The target is a DUF1987 domain-containing protein from Bacteroidota.

Target sequence: MENYSLEASPKTPEIKFDLKQGSLQIKGWSVPENALEFYIPLMDALDKYADIAKPTTKVNIELEYFNTSTSKSIMGVLKKLERIHNGGSEVTVNWHYDKDDEDMLQAMEDYKQVVNIPIQGIVIPDKN

Starting minibinder sequence: MSKKERFEAFIAIIIKTILDLILDIVNNGGLSDEEIARKIDDTKSLIQFHILRYRRREAKAAQ

Predicted complex (target, then binder):
Amino acid sequence: MENYSLEASPKTPEIKFDLKQGSLQIKGWSVPENALEFYIPLMDALDKYADIAKPTTKVNIELEYFNTSTSKSIMGVLKKLERIHNGGSEVTVNWHYDKDDEDMLQAMEDYKQVVNIPIQGIVIPDKN
Amino acid sequence: MSKKERFEAFIAIIIKTILDLILDIVNNGGLSDEEIARKIDDTKSLIQFHILRYRRREAKAAQ
């Protein structure tokens, strides 16, 4: 069982998927030129994890920005997590957003209405 | 953006979403019935997502 991780770049997020712990983190900016190609390895890791899913699966999404093509990939991730949840793992998604980023909060709300897994908004603290 | 431009952008993304599904199925001829059903369900969810975002943007523009 092999974890999947990828370092952040200026156009792509950091990804840390620990399959033994059942934890997934996606953090940073997501504006890849080819979102399908960039996210395929994560989709494959999620498929492998689904066969051995832990009793709980904790997901942290900390995207500061994502483009329209990434929105499809995010839906793909959430749909795979939904199937993992339906298979018996308690999946929770923590969606982190800056308190003044209304678009990111609204994106979370729209995903939350469409997928049947717990998605919880977490305001990113700042020093104001 | 004008109302017409927002509607045209919405229609374009719905058409692209459906086209992506069709091309994915046609170009991957070895898919099982279960895999096809999952792709259709994913596409349904994505269409619902785009509809919700369009409705919210139009409600905000009407304020």
């Amino acid at each position: 069982m092999e974890n999947y991780s990828l370092e952040a770049s200026p156009k792509t997020p950091e990804i840390k998927f620990d399959l033994k712990q059942g934890s997934l983190q996606i953090k940073g900016w997501s504006v890849p030129e080819n979102a399908l190609e960039f996210y395929i390895p994560l989709m494959d890791a999620l498929d492998k994890y689904a066969d051995i899913a832990k009793p709980t699966t904790k997901v942290n999404i900390e995207l500061e920005y994502f483009n329209t093509s990434t929105s499809k990939s995010i839906m793909g991730v959430l749909k795979k997590l939904e199937r993992i949840h339906n298979g018996g793992s308690e999946v929770t998604v923590n969606w982190h957003y800056d308190k003044d980023d209304e678009d990111m909060l609204q994106a979370m709300e729209d995903y939350k209405q469409v997928v049947n897994i717990p998605i919880q908004g977490i305001v990113i603290p700042d020093k104001n | 953006m004008s109302k017409k431009e927002r509607f045209e952008a919405f229609i374009a993304i719905i058409i692209k979403t459906i086209l992506d599904l069709i091309l994915d199925i046609v170009n991957n001829g070895g898919l099982s019935d279960e895999e096809i059903a999952r792709k259709i369900d994913d596409t349904k969810s994505l269409i619902q997502f785009h509809i919700l975002r369009y409705r919210r943007r139009e409600a905000k523009a009407a304020q």

All structures and binding outcomes here are computed predictions, with no affinity measurements behind them.

Q: The first candidate is D20E/L52R. In the binder, Asp20 on helix 1 forms a salt bridge with target Lys72, and Leu52 on helix 2 rests against target Gln113. How does it compare with the starting design?

A: It is predicted to impair binding severely, so the starting design remains the parent sequence. No reliable bound structure emerges. A longer acid might misalign the salt bridge, or arginine might fit poorly where leucine lay, but the two effects cannot be separated.

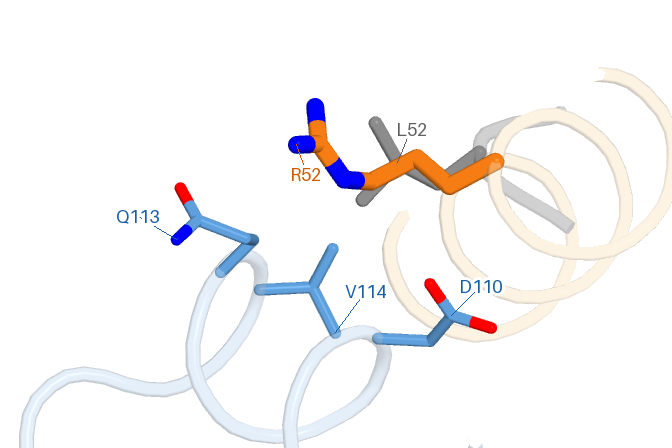
L52R near target Asp110, Gln113 and Val114, with the old side chain in gray, the new one in orange and target residues in blue. In every panel, a dashed line is a polar contact in that particular model; the text goes by what most predictions agree on, which may be fewer bonds.

Q: On helix 2, binder Asp42 lies against target Lys79 and pairs with target Arg83, while binder Ser45 touches and hydrogen-bonds to that same lysine. What does D42F/S45G do?

A: This candidate comes out behind in the prediction. Phe42 spreads over target Lys72, Met75, Gly76 and Lys79, but Gly45 only grazes target Met75 and Val114, and binder Arg53 loses its salt bridge to target Asp110. The lost polar contacts and glycine's tendency to loosen helices may outweigh the added packing.

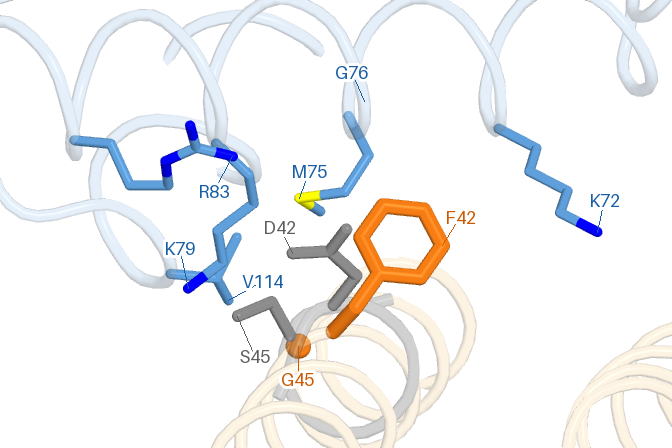
D42F/S45G with target Lys72, Met75, Gly76, Lys79, Arg83 and Val114.

Q: Binder Ile13, on helix 1, has no lasting target contact, whereas Leu46, on helix 2, sits against target Lys72 and Met75. How does I13L/L46A fare?

A: It is expected to reduce affinity greatly, and the binder cannot be placed with confidence. Alanine probably leaves a gap where leucine covered the target, although I13L could also disturb the binder's own fold.

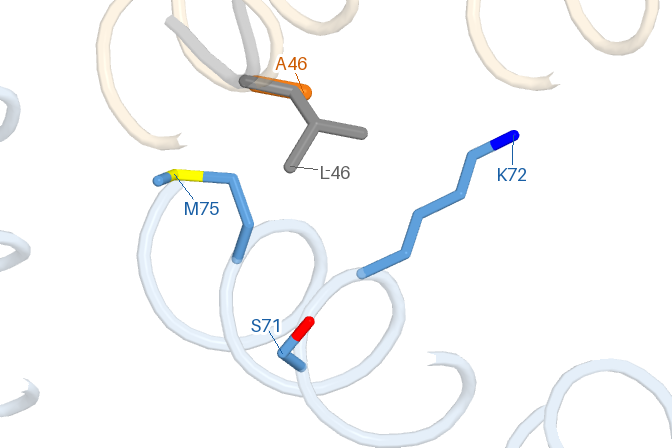
L46A beside target Ser71, Lys72 and Met75.

Q: Binder Arg38, on helix 2, presses against the similarly charged target Arg83. Binder Asp42 pairs with that arginine and touches target Lys79. What follows from R38F/D42M?

A: The pair is predicted to improve binding, and this candidate becomes the parent sequence. Phe38 lies against target Lys79 and Lys80, and Met42 covers target Lys72, Met75, Gly76 and Lys79. Lysines have long hydrocarbon stems, so even a positive surface can accommodate nonpolar partners. That packing and the relief of charge repulsion plausibly repay the lost salt bridge, though neither substitution can be credited alone.

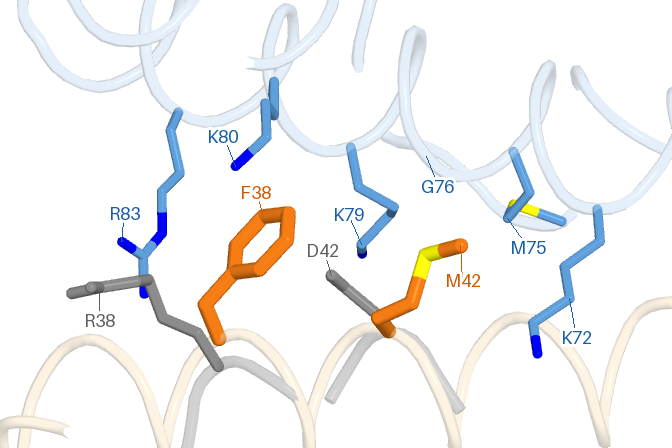
R38F/D42M among target Lys72, Met75, Gly76, Lys79, Lys80 and Arg83.

Q: Binder Phe38 now contacts target Lys79 and Lys80. Farther along helix 2, Arg56 touches target Gln106 and forms a salt bridge with target Asp110. What is the effect of F38E/R56K?

A: It is computed to be highly unfavorable, with no dependable model of the complex. Since R56K preserves the charge, losing the ring at position 38 is the likelier cause. Glutamate could attract the target's lysines, but might not replace the packing on their stems.

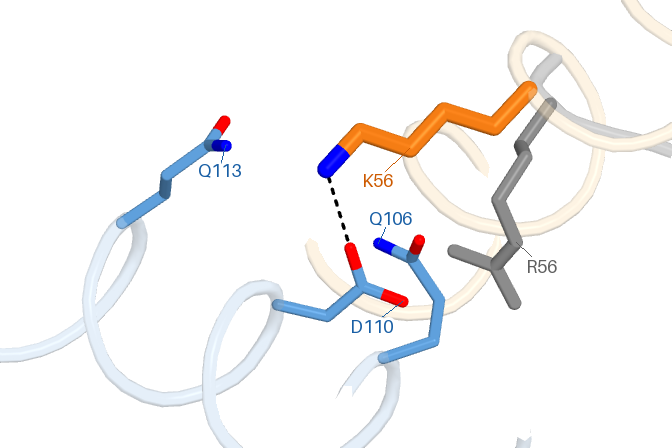
R56K near target Gln106, Asp110 and Gln113.

Q: Binder Met42 spans target Lys72, Met75, Gly76 and Lys79, and binder Leu46 shares the first two of these partners. What happens with M42D/L46H?

A: The candidate is predicted to diminish binding sharply and yields no trustworthy bound arrangement. Both substitutions put more polar groups by target Met75, which may break up a shared hydrophobic patch.

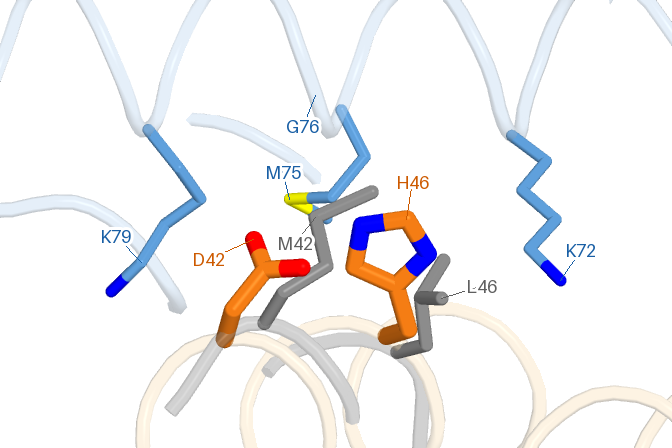
M42D/L46H facing target Lys72, Met75, Gly76 and Lys79.

Q: In the parent sequence, Ser45 nestles against target Met75 and Lys79 and hydrogen-bonds to the lysine. How does S45L compare?

A: It comes out far behind in the prediction, and its contacts cannot be assigned reliably. Leucine has no hydroxyl for the hydrogen bond and may be too bulky where the two proteins approach closely.

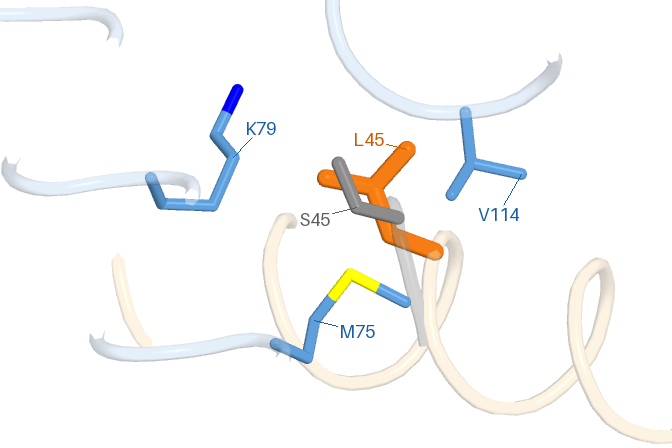
S45L next to target Met75, Lys79 and Val114.

Q: Gly29 sits in a binder loop and makes no persistent contact with the target. What does G29P do?

A: Predicted binding is essentially unchanged, and the parent sequence stays. Pro29 also keeps clear of the target, and the loop apparently tolerates its stiffer backbone.

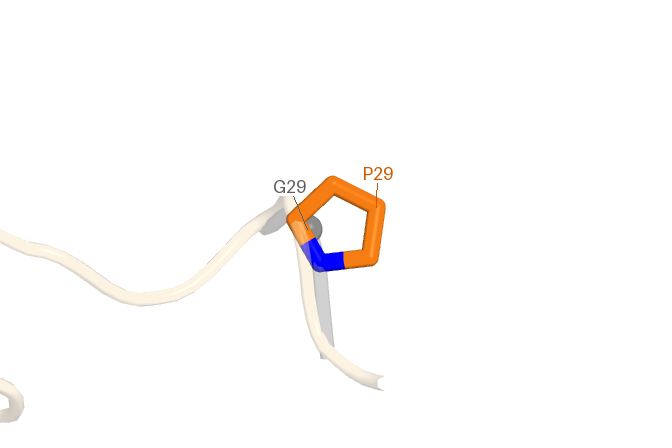
G29P, with no target residue near enough to draw.

Q: Binder Arg55 is on helix 2 and has no regular partner on the target. How does R55Q fare?

A: The substitution is computed to be neutral and is not kept. Gln55 finds no partner either, suggesting that this charge matters little to the interface.

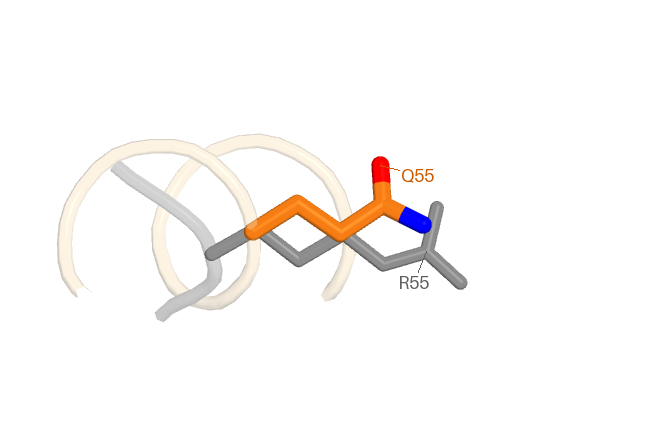
R55Q, with no target residue within drawing range.

Q: In the current parent sequence, Arg53 only brushes target Asp110, while Arg56 forms a salt bridge with it and leans on target Gln106. What comes of R53D/R56I?

A: The pair is expected to reduce affinity. Asp53 puts a negative charge near target Asp110, and Ile56 keeps the Gln106 contact without the salt bridge. Binder Arg57 gains a salt bridge to target Asp103, and binder Lys60 a hydrogen bond to target Gln106, but these seem insufficient to offset the switch from attraction to repulsion around Asp110.

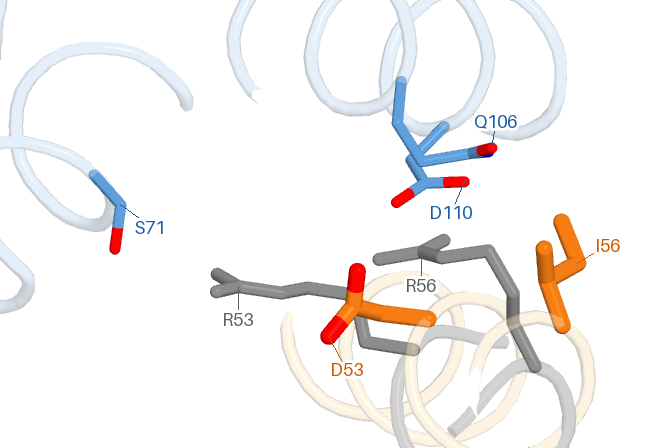
R53D/R56I with target Ser71, Gln106 and Asp110.

Q: R56E reverses the charge of binder Arg56, which contacts target Gln106 and pairs with target Asp110. What is the result?

A: It comes out about level in the prediction, and Arg56 is retained. Glu56 sits near the like charge of target Asp110, but it touches and hydrogen-bonds to target Gln106, which may compensate. This salt bridge therefore looks dispensable, hinting that the previous candidate suffers from Asp53 or from losing both arginines.

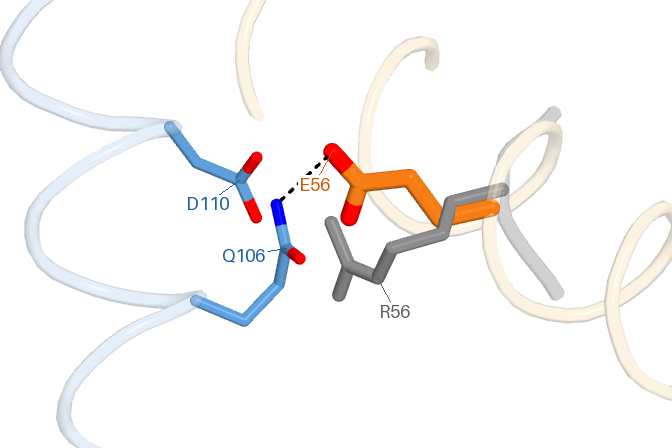
R56E beside target Gln106 and Asp110.

Q: Binder Leu46 rests on target Lys72 and Met75. What does L46Y do?

A: It is predicted to boost binding and joins R38F/D42M in the parent sequence. Tyr46 keeps both contacts and also reaches target Ser71, touching it and forming a hydrogen bond. The ring probably preserves leucine's nonpolar role while the hydroxyl adds a polar anchor.

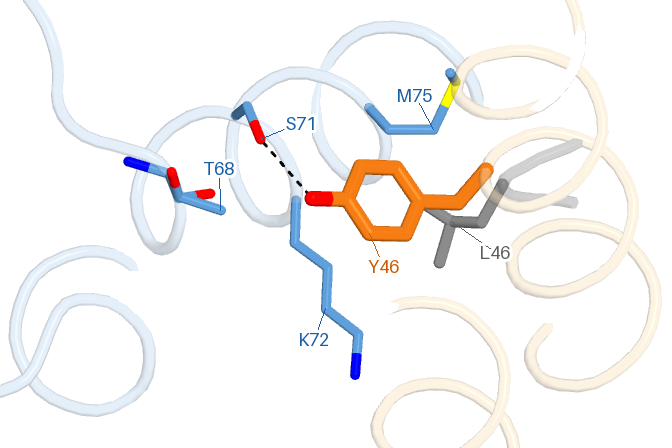
L46Y among target Thr68, Ser71, Lys72 and Met75.

Q: Binder Ile51, on helix 2, has no sustained target contact. How does I51T compare with the new parent sequence?

A: Expected affinity stays about the same, and the substitution is not carried forward. Thr51 likewise stays off the target, so a smaller, more polar side chain seems acceptable here.

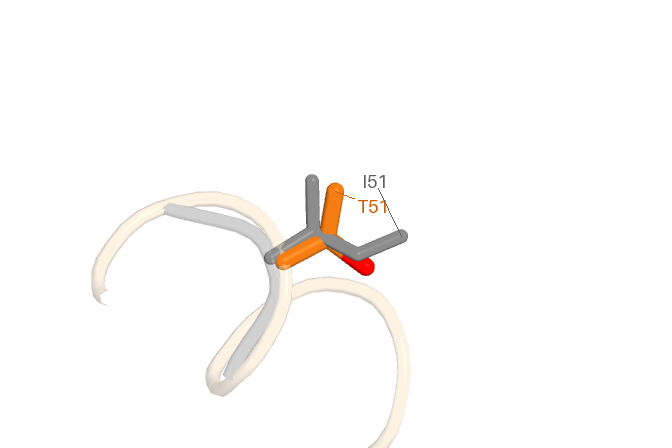
I51T, with no target residue close enough to show.

Q: On helix 2, binder Glu34 skims target Arg83, and binder Phe49 lies against target Met75, Asp110 and Tyr111. What is the effect of E34D/F49Y?

A: The candidate is computed to be neutral, leaving the parent sequence in place. Asp34 forms a salt bridge with target Arg83, and Tyr49 adds target Ser71 to the ring's existing partners. The contacts do not explain the absence of a gain.

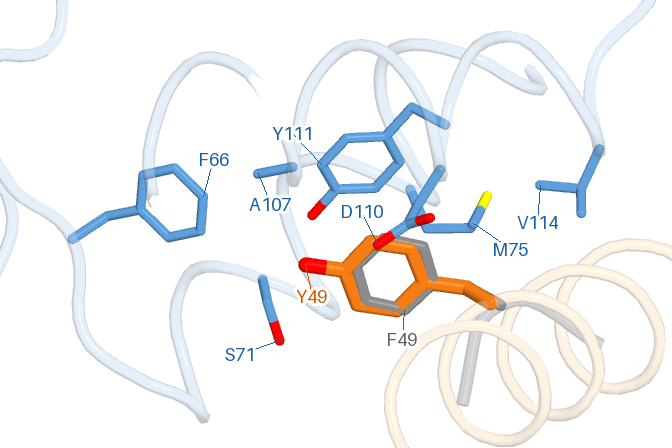
F49Y surrounded by target Phe66, Ser71, Met75, Ala107, Asp110, Tyr111 and Val114.

Q: Binder Thr17, on helix 1, makes glancing contact with target Lys72. Binder Ser45 touches target Met75 and Lys79, hydrogen-bonding to the latter. How does T17D/S45Q fare?

A: It is predicted to impair binding greatly, and no convincing complex forms in the model. Glutamine can make hydrogen bonds but, like leucine, is much larger than serine, which fits a size limit at position 45. A contribution from Asp17 cannot be excluded.

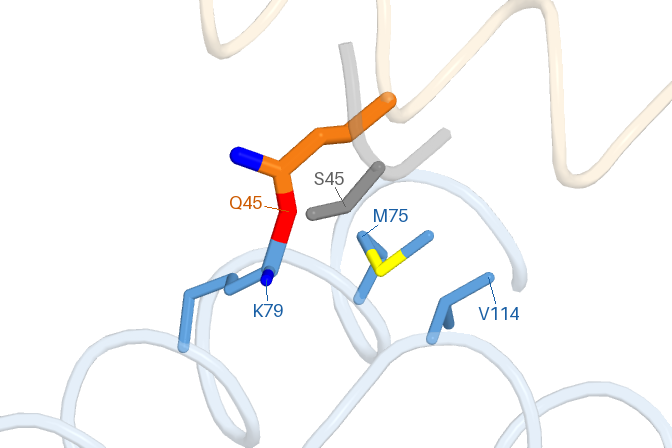
S45Q near target Met75, Lys79 and Val114.

Q: E34A removes the acid from binder Glu34, which lightly touches target Arg83. What happens?

A: Predicted binding hardly moves, and Glu34 stays. Ala34 has the same marginal contact, suggesting that this position at the rim of the interface does not need a negative charge.

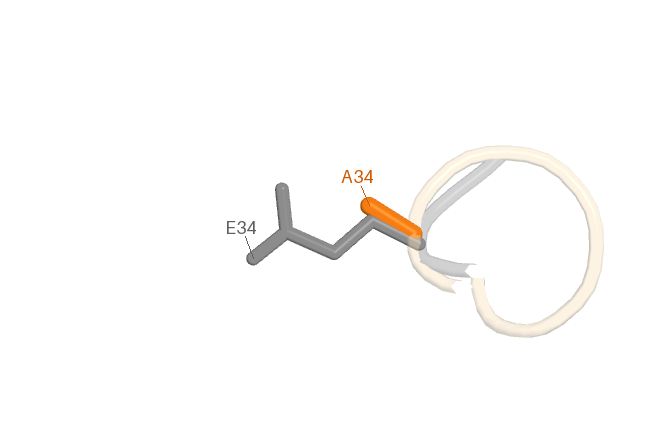
E34A, with no target residue near enough to appear.

Q: Binder Asp41, on helix 2, forms a salt bridge with target Lys79 while lying near the negative target Glu82. Binder Glu34 still grazes target Arg83. What does E34K/D41L do?

A: The combination is computed to be strongly unfavorable. Lys34 has no lasting target contact, and Leu41 scarcely reaches target Lys79. Losing the salt bridge probably costs more than relieving the repulsion saves, though adding a lysine near a positive surface may also hurt.

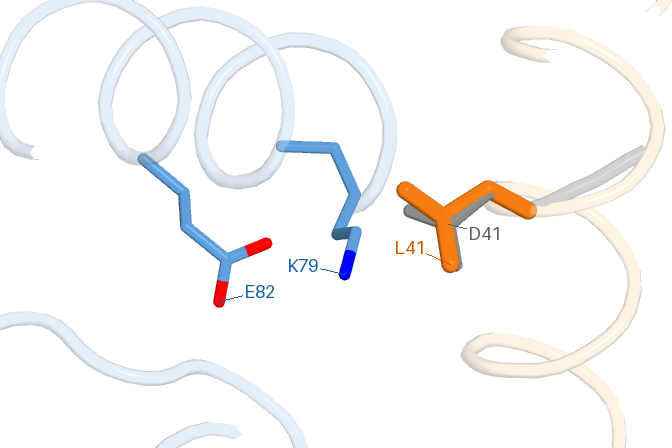
D41L facing target Lys79 and Glu82.

Q: D41Q puts a neutral amide in place of binder Asp41, the partner of target Lys79 and neighbor of target Glu82. How does it compare?

A: This single substitution is expected to reduce affinity sharply. Gln41 makes only faint contact with target Lys79. Polarity alone seems no substitute for the short, charged side chain, and losing Asp41 could be enough to explain the previous candidate too.

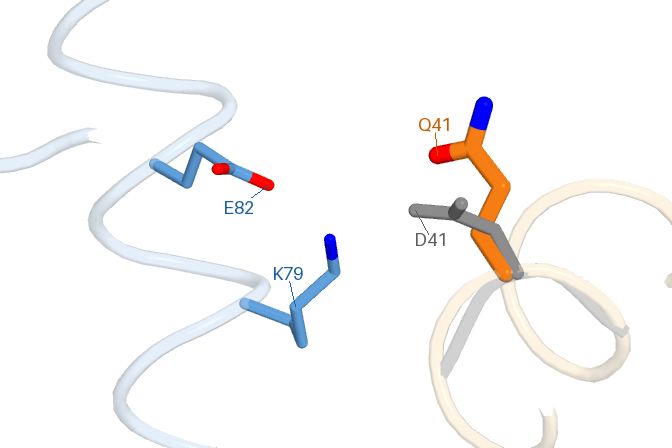
D41Q alongside target Lys79 and Glu82.

The best design carries R38F/D42M/L46Y. It comes out far ahead of the starting design in the prediction, and its interface is modelled with confidence.

Final sequence: MSKKERFEAFIAIIIKTILDLILDIVNNGGLSDEEIAFKIDMTKSYIQFHILRYRRREAKAAQ

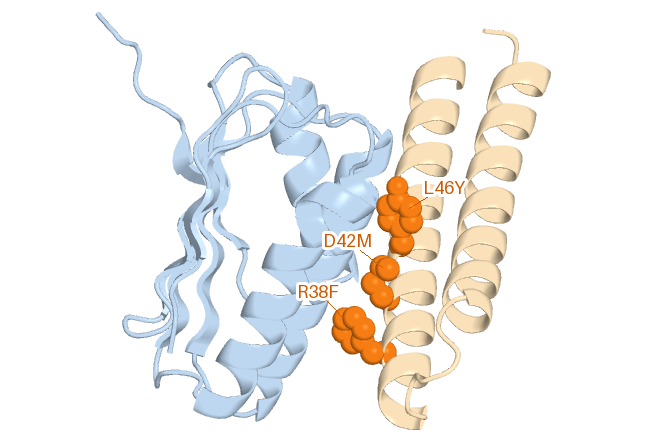
The whole final complex, with the target in pale blue, the binder in pale orange and the R38F/D42M/L46Y side chains as orange spheres.

The predictions favor a binder whose second helix covers target Met75 and the surrounding lysine stems with largely nonpolar side chains. In the binder, that means an aromatic ring at position 38 together with methionine at 42, tyrosine at 46 to add a hydrogen bond to target Ser71, and an aromatic ring at 49. Two short polar binder residues hold target Lys79: Asp41 through a salt bridge and Ser45 through a hydrogen bond.

Around this core, binder Asp20 pairs with target Lys72 and binder Leu52 meets target Gln113. Both are worth keeping, though their separate contributions are unknown. Binder Arg53 and Arg56 pair with target Asp110 in the final model, with some latitude at 56. The substitutions tried at binder positions 29, 34, 51 and 55 offer no predicted gain.

The predictions argue against removing the acid at binder position 41 or enlarging Ser45. Less directly, because the evidence comes from paired substitutions, they also disfavor glycine at 45, acids at 38 or 42, alanine or histidine at 46, and an acid at 53 when Arg56 is also lost.